# Nanobody substitutions against an antibiotic biosynthesis monooxygenase

The target is an antibiotic biosynthesis monooxygenase from Pseudonocardiales.

Target sequence: MAIVVRAELRIAPGTREEFLKAATALTDAAAKEAGTLRYDWYTSDDPTEFVVIEEYADPDAALAHNQNCAVLLRRIGKVAEITSADLHGYLGPTLEAWVAERSFAHAYSPLG

Starting nanobody, numbered sequentially: QVQLQESGGGLVQPGGSLRLSCAASGRTDKYFIDGWFRQAPGKGREFVASISSDGDYTDYTDSVKGRFTISRDNAKNTMYLQMNNLKPEDTATYYCARVVFYFYVIRERDYEHWGQGTQVTVSS

Structure prediction before any mutation:
Amino acid sequence: MAIVVRAELRIAPGTREEFLKAATALTDAAAKEAGTLRYDWYTSDDPTEFVVIEEYADPDAALAHNQNCAVLLRRIGKVAEITSADLHGYLGPTLEAWVAERSFAHAYSPLG
Amino acid sequence: QVQLQESGGGLVQPGGSLRLSCAASGRTDKYFIDGWFRQAPGKGREFVASISSDGDYTDYTDSVKGRFTISRDNAKNTMYLQMNNLKPEDTATYYCARVVFYFYVIRERDYEHWGQGTQVTVSS
């Protein structure tokens, strides 16, 4: 069952170029991952605010993306903070535990 | 329910070498990241190196690149940090840590399981 994620990130002032290089590399890597179905970045009129929409075929696909992109995700972490994360689907115990430990994260089950 | 145990710390002269081990026991996960962190007295804990569960992806902080090598032996459920050409500034308590899932950003606070630490002292 697919997992859909919307995450908000805020970057440190003056780090936009570094962030965009890492985000572009993440998008390129995600495009090669069979279980990563969507990986789209969005910006706003606040130049430090970014949103990413991600879709994974199942919880294992999300974990595989994590492992595959660990270096890039750490580079993002040097310049950005996650301010919000909304996860949708049947997340499984690993993703549910992750959400439960973080006040900025919320889980939504399928309607039905 | 993952337990991590470091070993291999000690006293060494500048230019020397040490190999740290981190043995994991308990729950086995297919995907995770293992990392080494270090903390000198009066300082915050800093990232040293990390390795993916399959061993294919490694990362290092700039100050240790070319001197430290992270590796793992999955048959033994053990991660290693080979530390060569040690310097006084490498003196710290070294901790191994594991994160099973981090959604987007990998920081120290994302690591869920920690060892108790092993001391490395580099001194004449």

Every structure and outcome here is a computer prediction, not a measurement.

## Y102->F and F103->L

Problem: In the binder's CDR3, Y102 hydrogen-bonds to target N66 and touches A70 and L73, while F103 meets target V5, E54 and W98. What do these substitutions do together?

Solution: The variant is a better predicted binder and becomes the reference. F102 keeps its backbone bond to N66 and its contact with L73, and L103 keeps V5 and W98. Less polarity or bulk may suit this greasy surface, but neither substitution is isolated.

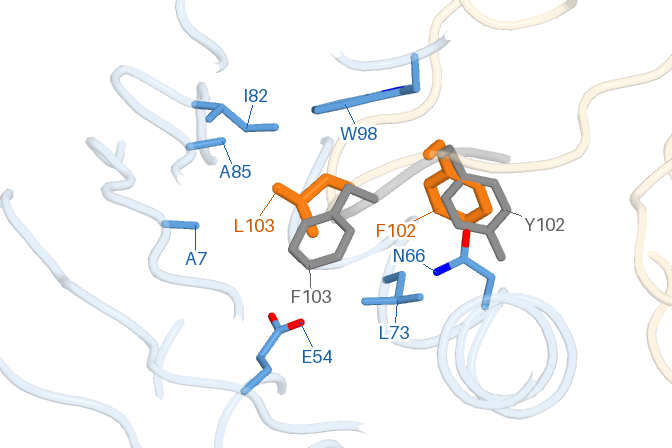
Y102->F and F103->L near target N66, L73 and W98, with old side chains gray, new ones orange and target residues blue. Dashes in these pictures mark polar contacts in a single prediction; the description keeps to bonds found in a majority of the models.

## S52->N

Problem: The binder's S52, in CDR2, rests against target Q67. How does an amide fare here?

Solution: The ranking hardly moves, so serine stays. N52 bonds to the backbone of Q67, but binder Y57 loses its bond to target N68, perhaps cancelling the gain.

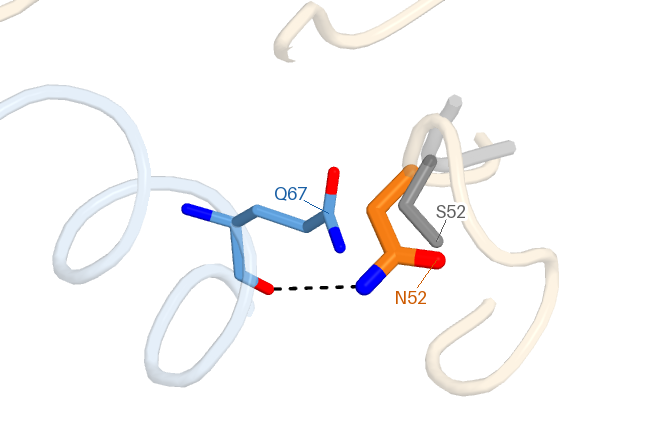
S52->N beside target Q67.

## S52->D and V105->Y

Problem: Binder S52 touches target Q67, and V105 in CDR3 touches target G77 and I82. What follows from adding an acid and a ring?

Solution: The modelled interaction gets much weaker, and both are dropped. Y105 adds target A80, E81 and a bond to the backbone of I82, while several CDR2 contacts with Q67 vanish. The charge, the bulk or both could be responsible.

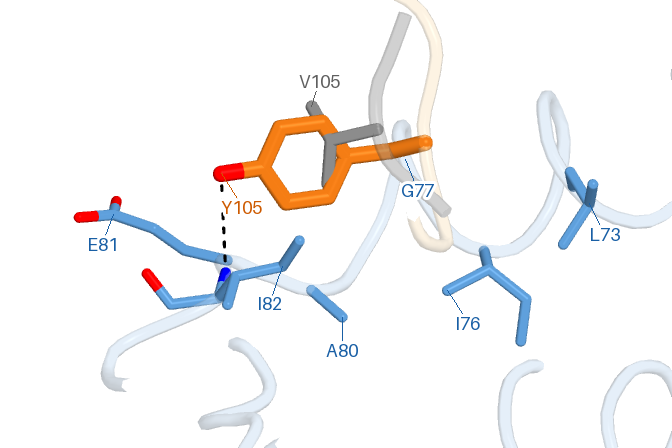
V105->Y among target G77, A80, E81 and I82.

## Y57->I

Problem: In CDR2, the binder's Y57 lies against target Q67 and hydrogen-bonds to N68. What happens with isoleucine?

Solution: This variant ranks higher and is the new reference. I57 only grazes the target, but binder I33 gains Q67 and the backbone of binder Y60 bonds to target R74. Removing the ring may let its neighbours settle against this helix.

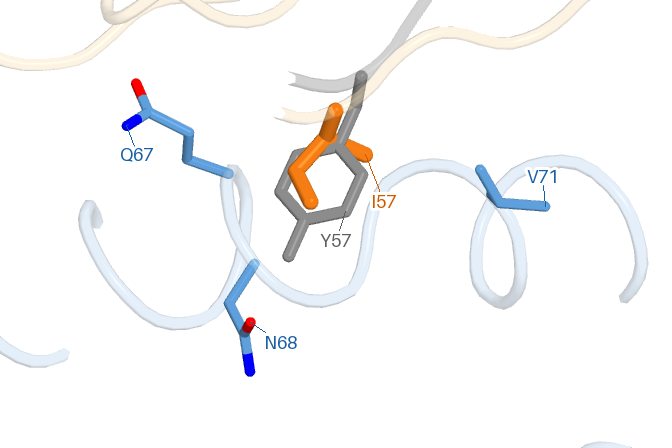
Y57->I near target Q67, N68 and V71.

## Y104->L

Problem: The binder's Y104 reaches from CDR3 to target strand residues A7, L9, V52 and I82, and hydrogen-bonds to E54. How does leucine compare?

Solution: The substitution is predicted to improve binding greatly and is carried forward. L104 gives up the hydrogen bond and A7, keeps the other contacts and adds target W41. This largely nonpolar pocket probably fits a compact aliphatic group better than a phenol.

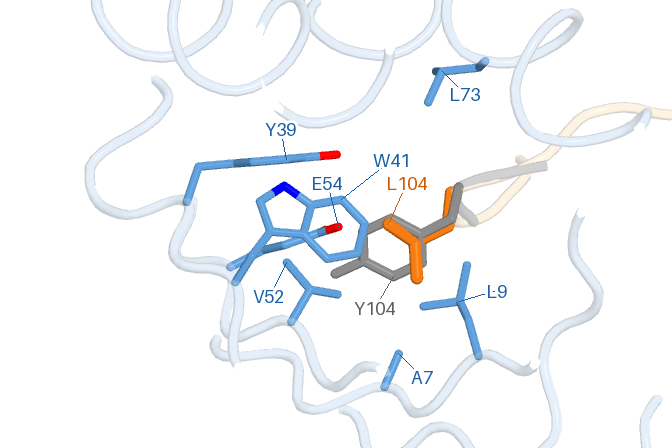
Y104->L among target L9, W41, V52 and E54.

## S52->N with I57 and L104 in place

Problem: Binder S52 still touches target Q67. What does asparagine do in the changed surroundings?

Solution: Predicted binding is essentially unchanged, and the reference stands. N52 merely brushes Q67, so it seems to offer little that serine does not.

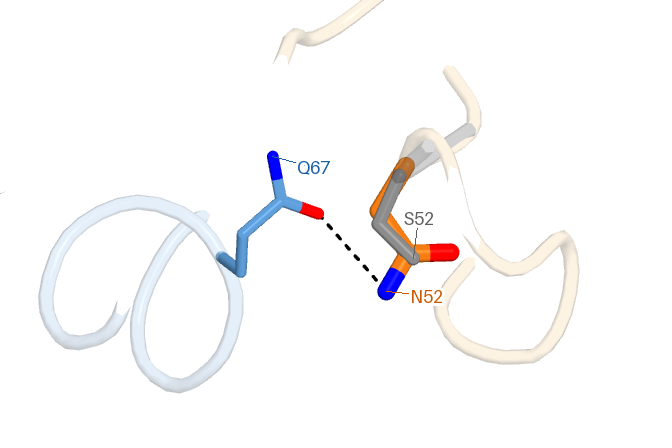
S52->N next to target Q67.

## R107->F

Problem: The binder's R107, in CDR3, bonds to the backbone of target G77 and A80 and forms a salt bridge with E81. What if it becomes aromatic?

Solution: The variant is a poorer predicted binder and is set aside. F107 scarcely reaches those residues. The likely cause is that its ring can neither donate hydrogen bonds nor pair with the acid.

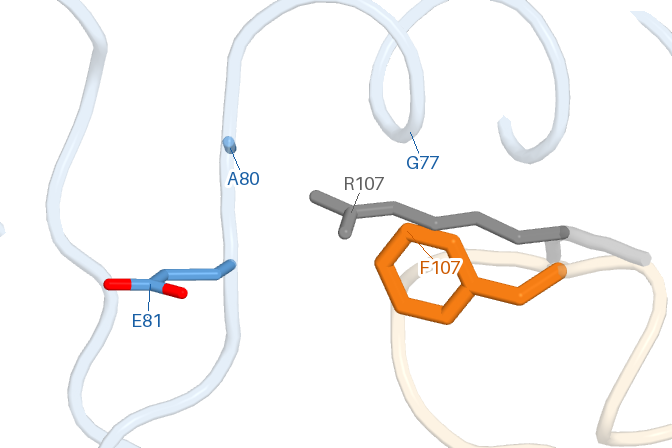
R107->F by target G77, A80 and E81.

## Y31->V and F101->V

Problem: Binder Y31, in CDR1, covers target D60, L63, A64 and Q67, and F101, in CDR3, meets target L63, L95 and W98. How do valines compare?

Solution: The pair ranks far worse, so both rings stay. V31 loses D60 and A64, while V101 trades L95 for T94 and gains a backbone bond to W98. Valine is probably too short to cover these helices, though the loss cannot be assigned to either site.

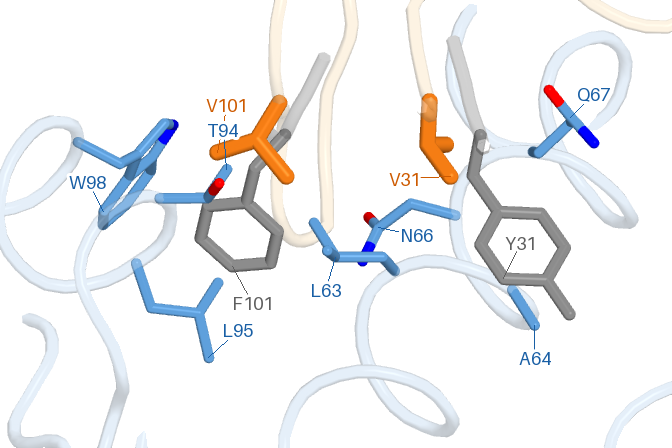
Y31->V and F101->V near target L63, Q67, L95 and W98.

## S53->T and I106->L

Problem: In CDR2, binder S53 hydrogen-bonds to target Q67. In CDR3, I106 lies on target L73 and R74, bonding backbone to backbone with L73. What do these conservative substitutions bring?

Solution: The modelled interaction gets stronger, and both enter the reference. Each keeps its predecessor's contacts, and binder K30 gains a salt bridge with target D60. A subtle shift in fit is plausible, but the local contacts do not explain the gain.

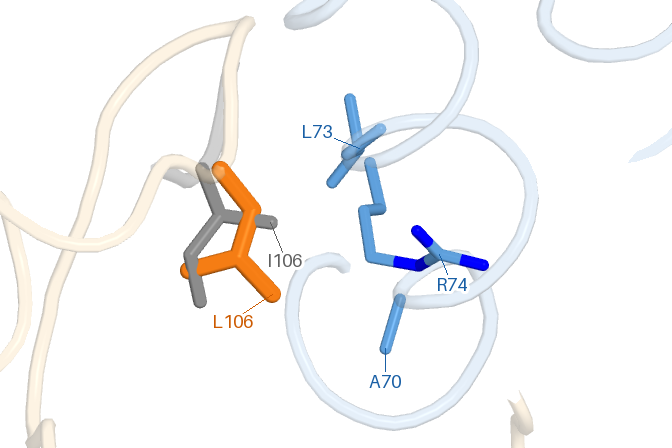
I106->L against target A70, L73 and R74.

## V105->P

Problem: The binder's V105 sits against target I76, G77 and I82. What does proline do to this stretch of CDR3?

Solution: It is predicted to impair binding, so valine remains. P105 exchanges I82 for E81, and binder L104 loses target E54 and I82. Proline's constrained backbone may shift its neighbour within the pocket.

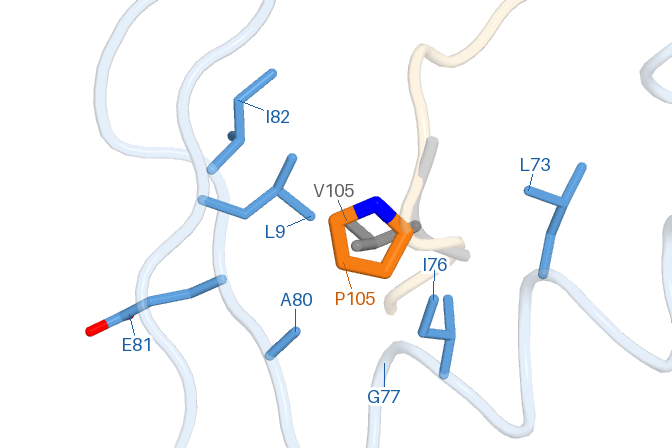
V105->P near target I76, G77, E81 and I82.

## F102->Q and L103->A

Problem: Binder F102 touches target N66 and L73, and L103 touches target V5, I82 and W98. How do a polar residue and a small one fare?

Solution: The variant ranks lower and is discarded. Q102 gains a hydrogen bond to W98 but leaves L73, and A103 retains only W98. Lost hydrophobic packing at either position could account for this.

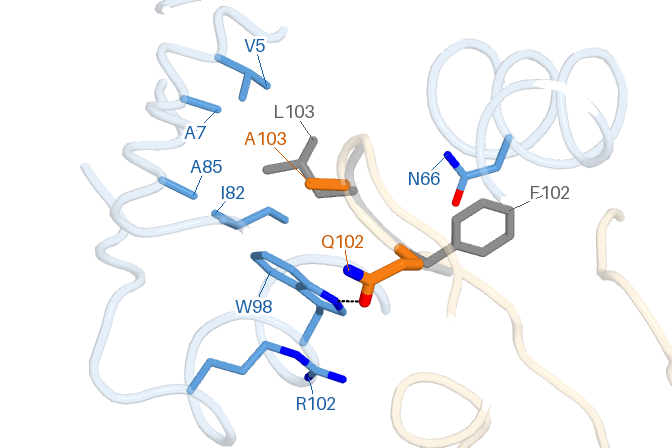
F102->Q and L103->A near target V5, N66, I82 and W98.

## L104->Y

Problem: Binder L104 contacts target L9, W41, V52, E54 and I82. How does tyrosine do in the present reference?

Solution: Predicted binding weakens, and leucine is kept. Y104 bonds to E54 and reaches V5 and A7, but loses W41, while binder L103 loses target I82. Again, fit appears to outweigh a hydrogen bond.

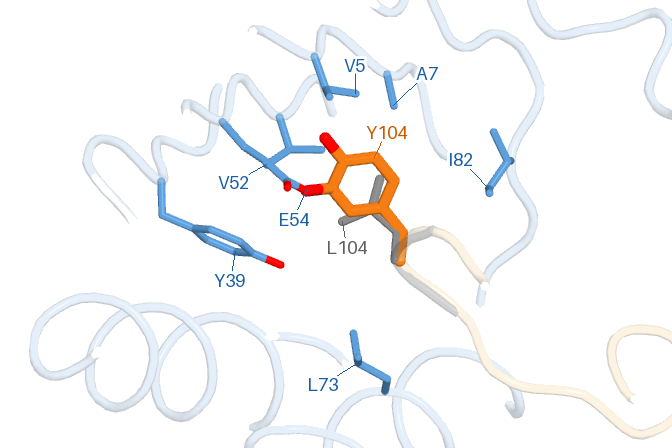
L104->Y among target V5, A7, V52 and E54.

## S52->D and D59->V

Problem: In CDR2, binder S52 now only skims target Q67, while D59 touches target V71 and forms a salt bridge with R74. What if the acid changes places?

Solution: The result is a much poorer predicted binder and is not retained. D52 contacts Q67 and V59 keeps V71, but the R74 bridge disappears, as does that between binder R107 and target E81. These losses may matter, though aspartate at 52, shared with another steep fall, is also suspect.

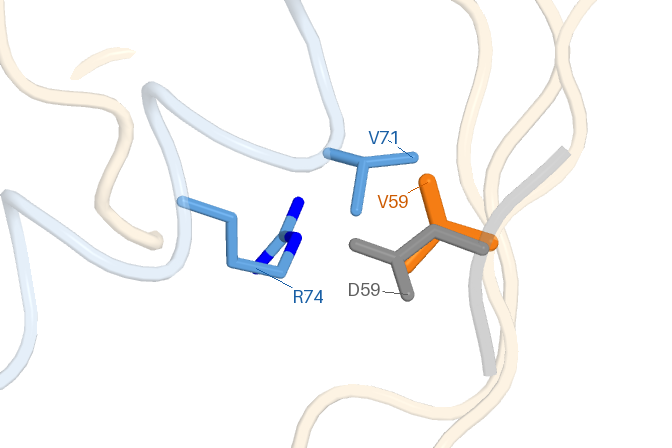
D59->V beside target V71 and R74.

## R107->K

Problem: Binder R107 engages target E81 and the backbone of G77 and A80. How does lysine compare?

Solution: The two rank about equally, and arginine stays. K107 reproduces the hydrogen bonds and salt bridge. Taken with F107, this suggests that a flexible, positive donor is what counts.

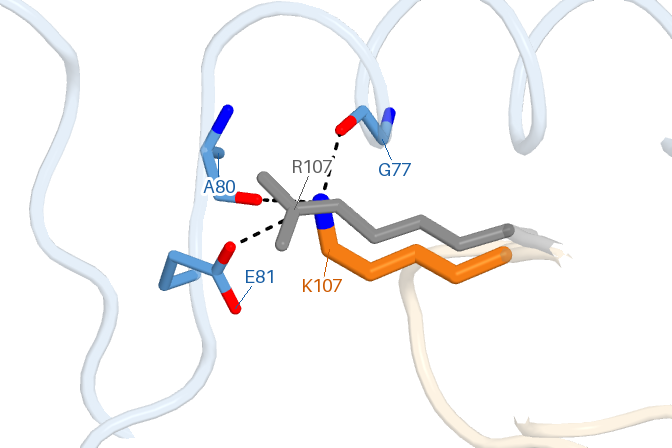
R107->K by target G77, A80 and E81.

## F102->Y and L104->Y

Problem: Binder F102 lies on target N66 and L73, and L104 occupies the pocket by target W41 and V52. What happens when both starting tyrosines return?

Solution: The modelled interaction gets far weaker, leaving the reference unchanged. Y102 adds a bond to the backbone of N66, and Y104 bonds to E54 but loses W41. The fall exceeds that for L104->Y alone, suggesting that the hydroxyl at 102 carries a cost, at least alongside Y104.

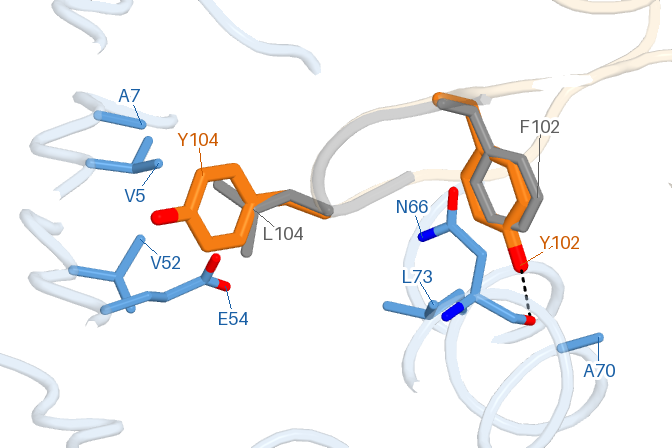
F102->Y and L104->Y near target V52, E54, N66 and L73.

## F101->Y and L103->F

Problem: Binder F101 meets target L63, L95 and W98, and L103 meets target V5, I82 and W98. What comes of enlarging both?

Solution: The ranking is much the same, and neither is adopted. Y101 moves to target T94 and A97, with a backbone bond to target R102. F103 leaves I82 but adds target Y56, L87 and L95, perhaps covering what Y101 vacates.

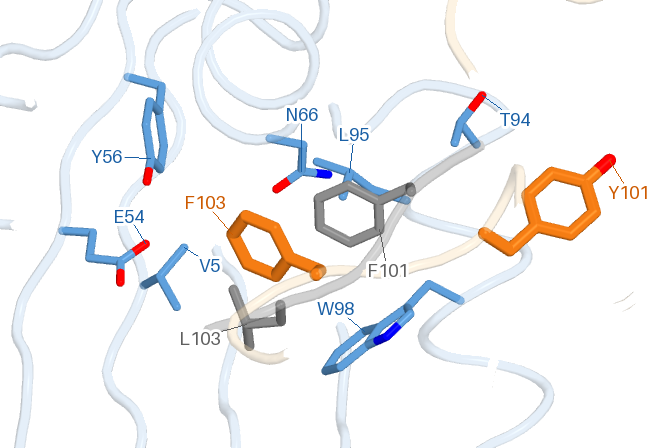
F101->Y and L103->F near target Y56, T94, L95 and W98.

## T53->Y

Problem: Binder T53 hydrogen-bonds to target Q67 through both backbone and side chain. What does tyrosine change?

Solution: Predicted binding holds level, so threonine remains. Y53 keeps the backbone bond and replaces the other with packing on Q67, suggesting that the side-chain bond is replaceable.

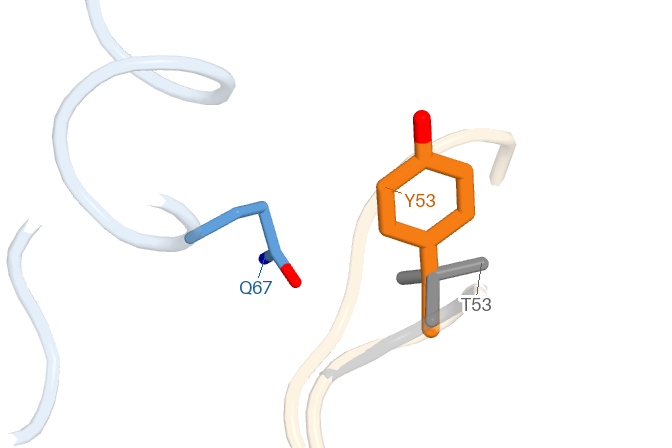
T53->Y beside target Q67.

## What the predictions favor

The best design overall carries S53->T, Y57->I, Y102->F, F103->L, Y104->L and I106->L. It ranks far higher than the start, and its modelled interface is confident.

Final sequence: QVQLQESGGGLVQPGGSLRLSCAASGRTDKYFIDGWFRQAPGKGREFVASISTDGDITDYTDSVKGRFTISRDNAKNTMYLQMNNLKPEDTATYYCARVVFFLLVLRERDYEHWGQGTQVTVSS

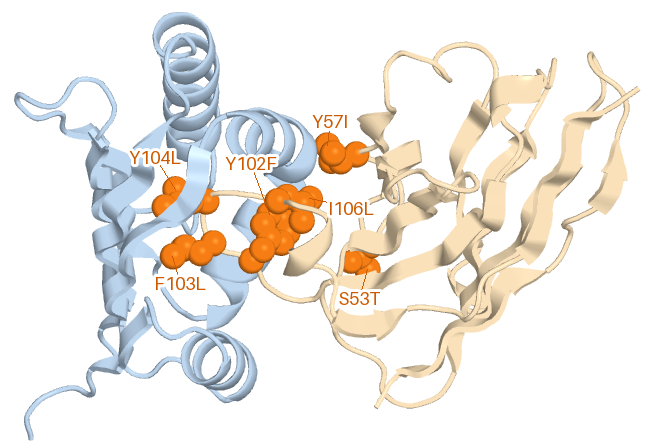
The final complex, with the target pale blue, the binder pale orange and side chains that differ from the start as orange spheres.

The predictions favor a hydrophobic CDR3, from binder 101 to 106, lying between the target's helices and strands. The clearest preference is leucine over tyrosine at 104, by target L9, W41 and V52. Around it, they support a ring at 101, phenylalanine at 102, substantial nonpolar side chains at 103 and 106, and valine at 105, although only 105 is tested singly.

At the edges, they favor arginine or lysine at binder 107 facing target E81, and isoleucine over tyrosine at 57. Paired substitutions argue more tentatively for keeping binder Y31 on the target helix and D59 opposite target R74. Binder 53 tolerates threonine or tyrosine, both holding a backbone bond to target Q67.

They disfavor binder P105 and F107 and, with less certainty, D52, Y105 and shrinking the side chains at 31, 101 or 103. An extra hydrogen bond does not by itself make a better predicted binder for this target.